The binder covers a surface made of an exposed strand edge and the loops and helices around it, on a DUF4123 domain-containing protein from the Vibrio harveyi group. All structures and outcomes here are computed predictions, not laboratory measurements.

Target sequence: MNLHEPTENLVHWLIIDTIRAPKVTAWAARSEAFDGMVKLYLHSPLEHRLAVSPVVLKLKRSSENGHEKVLGSFAQDYALRSSGVLVSFPATQTDEAVLAHLRNLLIVQIQRHLSLFQFYSSVFWQKHHTMMNVADISVVLGPMTCLSWCDEQQQWHHIEREAHRSEHTPRPTLTVPYHLTSDFSQGA

Starting minibinder, 67 residues: SDLTVSVDIEPIDTDDEDETEYLIRVKVEDKEKNQILYLSFYPPEIDEDTLQDAIDFALVIFDKFFN

Backbone model:
Amino acid sequence: MNLHEPTENLVHWLIIDTIRAPKVTAWAARSEAFDGMVKLYLHSPLEHRLAVSPVVLKLKRSSENGHEKVLGSFAQDYALRSSGVLVSFPATQTDEAVLAHLRNLLIVQIQRHLSLFQFYSSVFWQKHHTMMNVADISVVLGPMTCLSWCDEQQQWHHIEREAHRSEHTPRPTLTVPYHLTSDFSQGA
Amino acid sequence: SDLTVSVDIEPIDTDDEDETEYLIRVKVEDKEKNQILYLSFYPPEIDEDTLQDAIDFALVIFDKFFN
């Protein structure tokens, strides 16, 4: 994997489903590539299920080969690669802003119904990524530059915000109905 | 209340032919109020406790968003 650094510094997080990959915490500790771990469901509408929350693993901010080694280890392990995604965002974004975005994505509206959005599932992305239009990709990315997943052949795929679009931007089919963390702080 | 709960289980193909993974979809619907919630889960195993846990989870989320 040839990393051509963009003009901006990027921060990288892995988001991994702990039910599907129960050994993720031990793997993260052995990898020594992470300097933070938080539970995705904290401060979200799913906080009552914190015990089964996916984890957000924060890769150390380094230009060294540490990312290549840990991402290789992730891709070689079926349970890990099938259970998570890599997200990337500019270092100018705060962790709190990106976490708030991810937590707000957990419940989305599609037409007239709500759905649990498993944006952290590589199985979801492999199966459904072609069904998302450019507006949906913008909703998913928010403050992020890129979301990437690893397929069954250990090949990396990604969605990115497109720089130029046609004059006719489609309507999103997926919306974030509410910023639930601020409203839920007031209720029982 | 007048909620309808349905569960669908779909097998997912994997590279490991000895492994079968599953997708569980839970739908909670109040047809009178036109309120629908879908939850999808990719559990490592399917058993009665896992299915009941998915239903209970969906009901809590439904209540949070529609009440």

Each variant is made from and compared with the current lead, initially the starting design.

Binder I36, in strand 3, rests against target H113 and pairs its backbone with target L114. With I36->V, would you predict a stronger or weaker binder?

Result: Neither; predicted binding is comparable, and I36 stays. Valine keeps both contacts, suggesting that a smaller beta-branched side chain serves equally well.

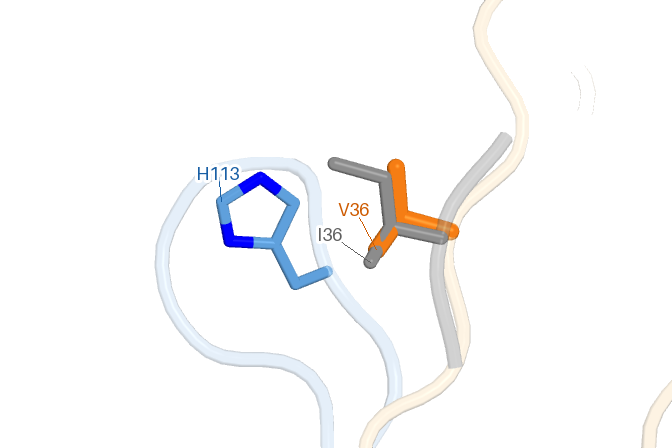
I36->V beside target H113, with the old side chain gray, the new one orange and the target blue. The close-ups each come from a single predicted structure, whose polar contacts are dashed; the description keeps to bonds found in a majority of the models.

Binder D15, in a loop, lies against the similarly charged target E152. Does D15->P reduce predicted binding?

Result: No, predicted binding increases greatly, and this variant becomes the current lead. P15 meets target Y78. Removing the repulsion and offering a nonpolar ring to the tyrosine probably both help.

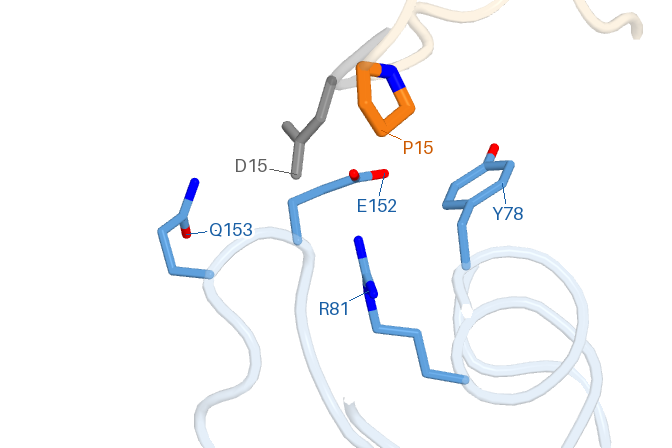
D15->P with target Y78, R81, E152 and Q153.

Binder E10, in strand 1, only grazes target K127. Is the binder improved by E10->P?

Result: It appears not; predicted binding is far worse, and E10 stays. No reliable bound arrangement emerges. Proline lacks a backbone amide hydrogen and may disrupt this strand.

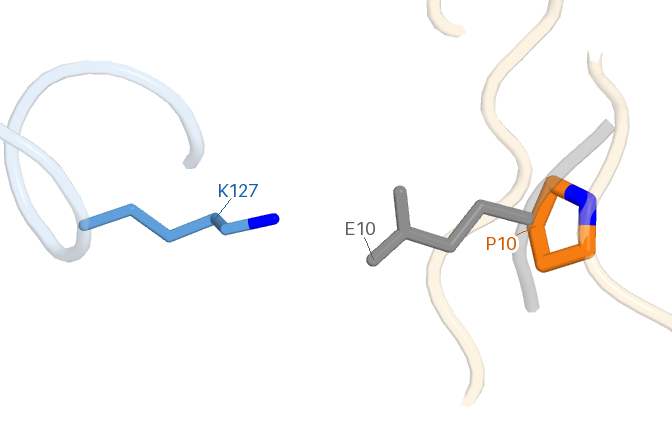
E10->P with target K127.

Binder P44, in a loop, sits against target I19. What would you expect from P44->D?

Result: Expect much weaker binding, so P44 stays. The binder cannot be placed with confidence, plausibly because a charged, more flexible residue suits the nonpolar isoleucine poorly.

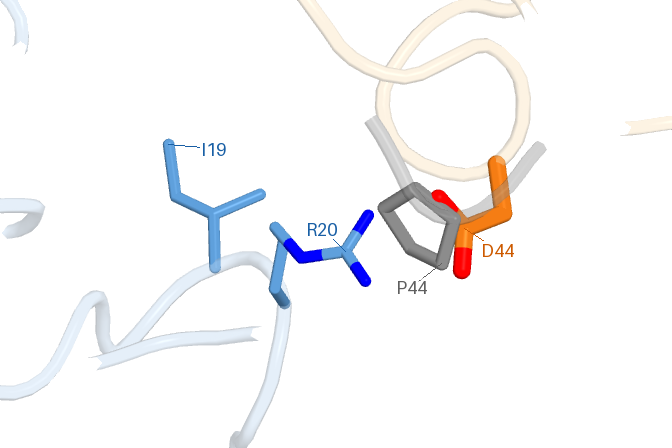
P44->D with target I19 and R20.

Binder T14, in a loop, lightly brushes target Y78. How would T14->L change the modelled interaction?

Result: It would greatly weaken the modelled interaction, and T14 stays. Leucine finds no stable partner. Binder D16 gains a hydrogen bond to target Q153, but binder P15 and E21 lose their packing against target Y78, as does binder Y42 against target R20. Threonine may support a loop shape that these contacts need.

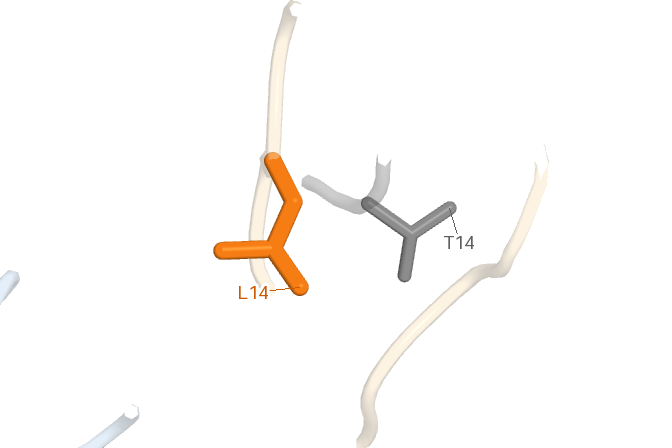
T14->L, with no target residue near enough to draw.

Binder E10 grazes target K127, while binder D53, in the helix, forms a salt bridge with target R49. With E10->D/D53->S, would you predict a stronger or weaker binder?

Result: Weaker, by prediction, so neither change is kept. D10 has no lasting contact, and S53 hydrogen-bonds to R49. Binder F57 gains target Y41, but binder K64 loses its hydrogen bond to the target P45 backbone, and binder F65 leaves target Y178. Losing the charge pair may matter, though neither change is tested alone.

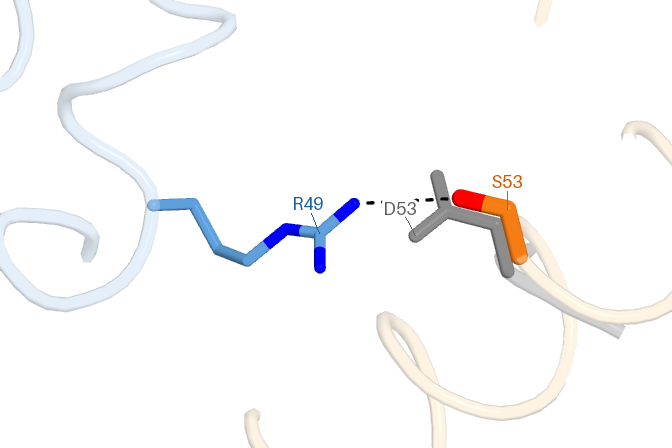
D53->S with target R49.

Binder E21, in strand 2, forms a salt bridge with target R20 and both touches and hydrogen-bonds to target Y78. Binder F57, in the helix, nestles against target L46, H48 and R49. Does E21->G/F57->A reduce predicted binding?

Result: Yes, predicted binding falls, and both changes are dropped. G21 loses its partners, while A57 touches R49 and makes a backbone hydrogen bond with H48. The binder shifts, giving its Y42, I61 and F65 new interactions with target Q118, I107 and P177, respectively. Its S40, P44 and D53 lose their links to target Q118, I19 and R49. Either truncation could be responsible.

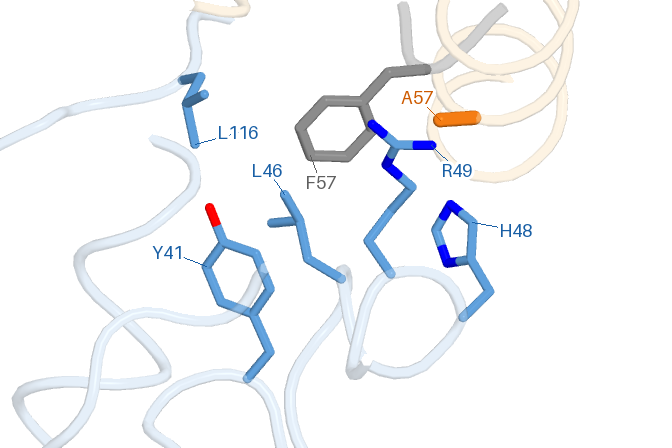
F57->A with target Y41, L46, H48, R49 and L116.

Binder L39, in strand 3, lies against target L116. Is the binder improved by L39->M?

Result: It appears not; predicted binding is about the same, and L39 stays. Methionine also reaches L116, so either nonpolar side chain seems adequate.

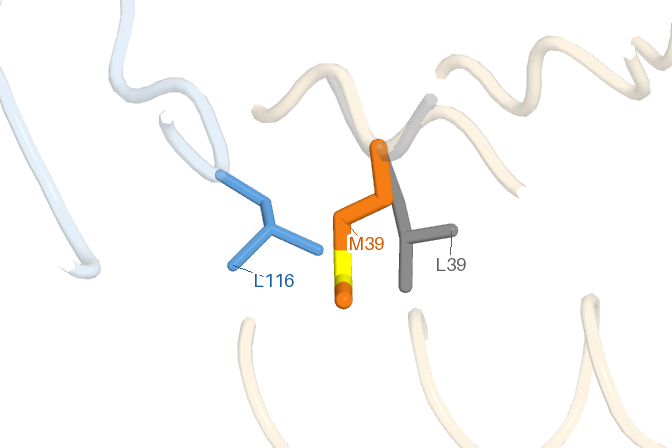
L39->M with target L116.

Binder D47, in a loop, has no consistent contact with the target. What would you expect from D47->S?

Result: Expect roughly unchanged binding, so D47 stays. Serine finds no partner either, which probably explains the similar outcome.

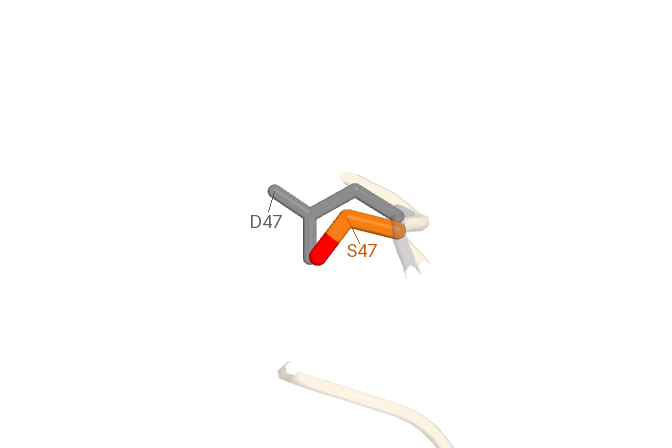
D47->S, with no target residue near enough to draw.

Binder F57 lies against target L46, H48 and R49. How would F57->L change the modelled interaction?

Result: It would weaken the modelled interaction, and F57 stays. Leucine keeps L46 and R49 but loses H48, although binder I61 gains target I107. The broad aromatic ring probably fills this site better, consistent with the earlier variant containing alanine here.

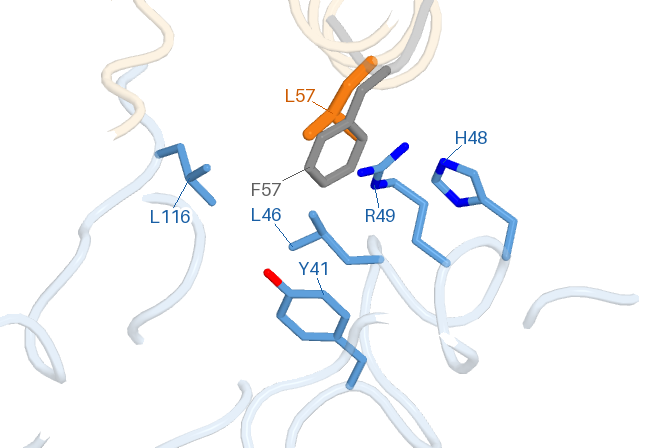
F57->L with target Y41, L46, H48, R49 and L116.

Binder I36 touches target H113 and shares backbone hydrogen bonding with target L114. With I36->F, would you predict a stronger or weaker binder?

Result: Much weaker, by prediction, and I36 stays. The complex has no dependable geometry. Since valine is tolerated, phenylalanine may be too bulky, or the strand may need beta branching here.

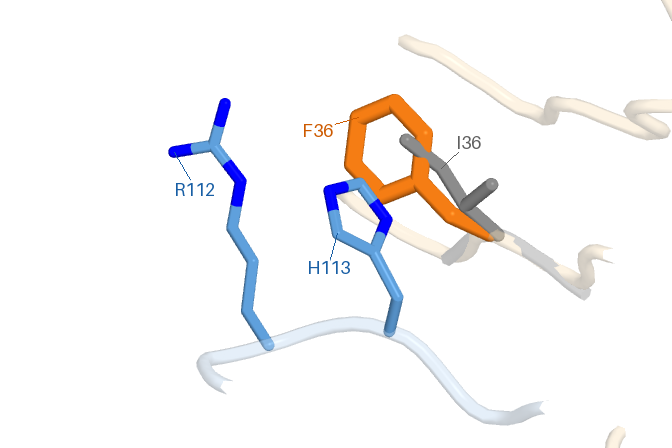
I36->F with target R112 and H113.

Binder Y38, in strand 3, touches target H113 and pairs its backbone with target L114 and L116. Binder F57 meets target L46, H48 and R49. Does Y38->F/F57->L reduce predicted binding?

Result: Yes, predicted binding drops sharply, and neither change is kept. The binder's placement becomes uncertain. F57->L alone is less damaging, so losing the tyrosine hydroxyl probably adds harm in this combination, though the contacts do not show why.

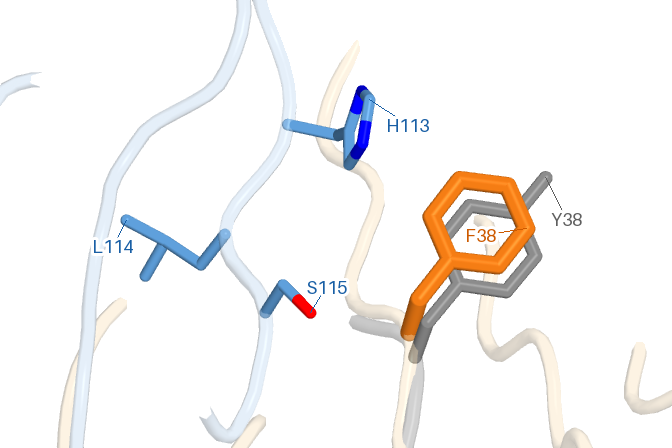
Y38->F with target H113, L114 and S115.

Binder D13, in a loop, skims target E152, and binder S40, in strand 3, makes a backbone hydrogen bond with target Q118. Is the binder improved by D13->E/S40->P?

Result: It appears so; predicted binding improves, and this variant becomes the current lead. E13 still only skims E152, while P40 keeps the hydrogen bond and adds contact with target L116. That packing or a stiffer backbone may help, but the two changes cannot be credited separately.

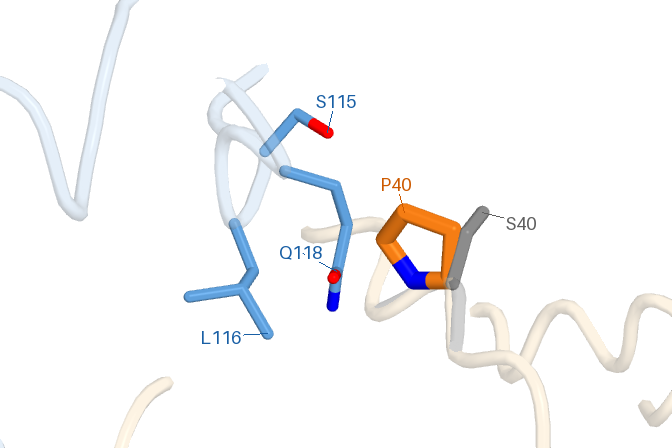
S40->P with target S115, L116 and Q118.

Binder L23, in strand 2, just reaches target K127, and binder P44 rests on target I19. What would you expect from L23->I/P44->H?

Result: Expect much weaker binding, so both changes are dropped. No trustworthy placement emerges. Both variants that replace P44 fare badly, suggesting that its ring matters, although L23->I may contribute here.

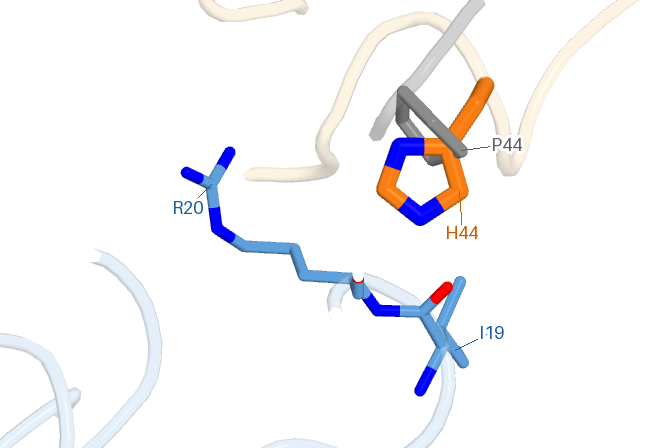
P44->H with target I19 and R20.

Binder F41, in strand 3, has only marginal contact with target Q118. How would F41->L change the modelled interaction?

Result: It would strengthen the modelled interaction, making this variant the current lead. L41 merely brushes target L116 and Q118, so the contacts do not explain the gain.

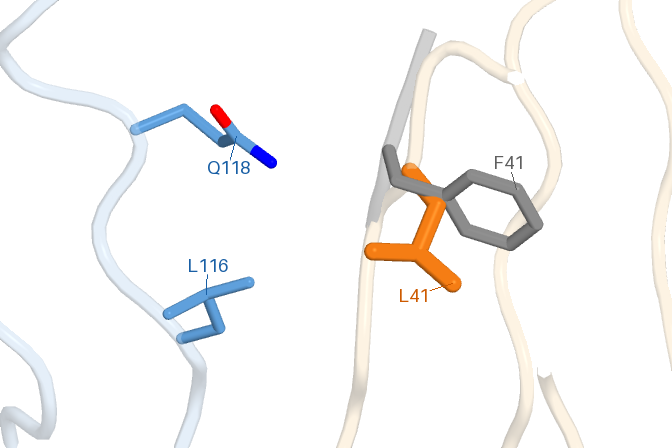
F41->L with target L116 and Q118.

Binder Y42, in a loop, lies against target R20, Q118 and V123, while binder F66, in the helix, covers target L114. With Y42->Q/F66->D, would you predict a stronger or weaker binder?

Result: Much weaker, by prediction, and neither change is kept. Q42 hydrogen-bonds to target D17 and touches target I19 and R20, while D66 has no stable partner. Binder L37 gains target S115, but binder P40, P44 and I61 lose their links to target Q118, I19 and L46, respectively. Replacing aromatic surface with polar groups probably loosens the fit, though each change's share is unknown.

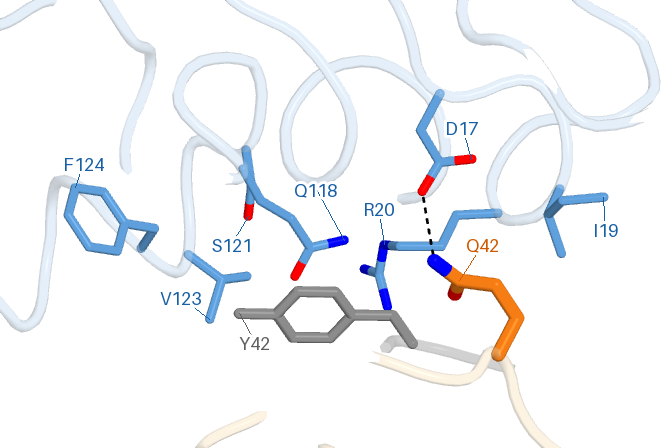
Y42->Q with target D17, I19, R20, Q118, S121, V123 and F124.

The best design overall carries D13->E/D15->P/S40->P/F41->L. It is predicted to bind far better than the start, with a confidently modelled interface.

Final sequence: SDLTVSVDIEPIETPDEDETEYLIRVKVEDKEKNQILYLPLYPPEIDEDTLQDAIDFALVIFDKFFN

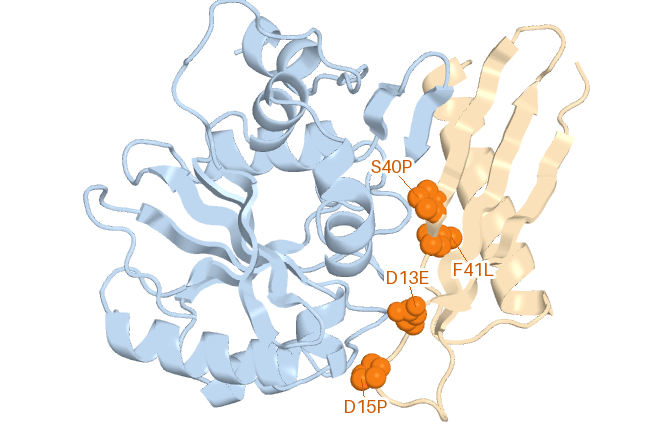
The final complex, with the target pale blue, the binder pale orange and the side chains that differ from the start as orange spheres.

The predictions favor a binder strand whose residues 36 and 38 pair with the backbone of target L114 and L116. They favor isoleucine or valine at 36, tyrosine at 38, leucine or methionine at 39 and leucine at 41, with P40 favored in the company of E13. On the binder helix, aromatic F57 and nonpolar I61, F65 and F66 cover target P45, L46, I107 and L114. In the binder loops, small T14 and P15 meet target Y78, aromatic Y42 spans target R20, Q118 and V123, and P44 meets target I19. Acidic binder E10, E21 and D53 complement target K127, R20 and R49.

The predictions disfavor aspartate at binder position 15 beside target E152, proline at binder position 10, leucine at 14, phenylalanine at 36, a smaller side chain at 57 and replacement of P44. On the less certain evidence of paired changes, they also argue against giving up the salt bridges of binder E21 and D53 or the rings of binder Y42 and F66.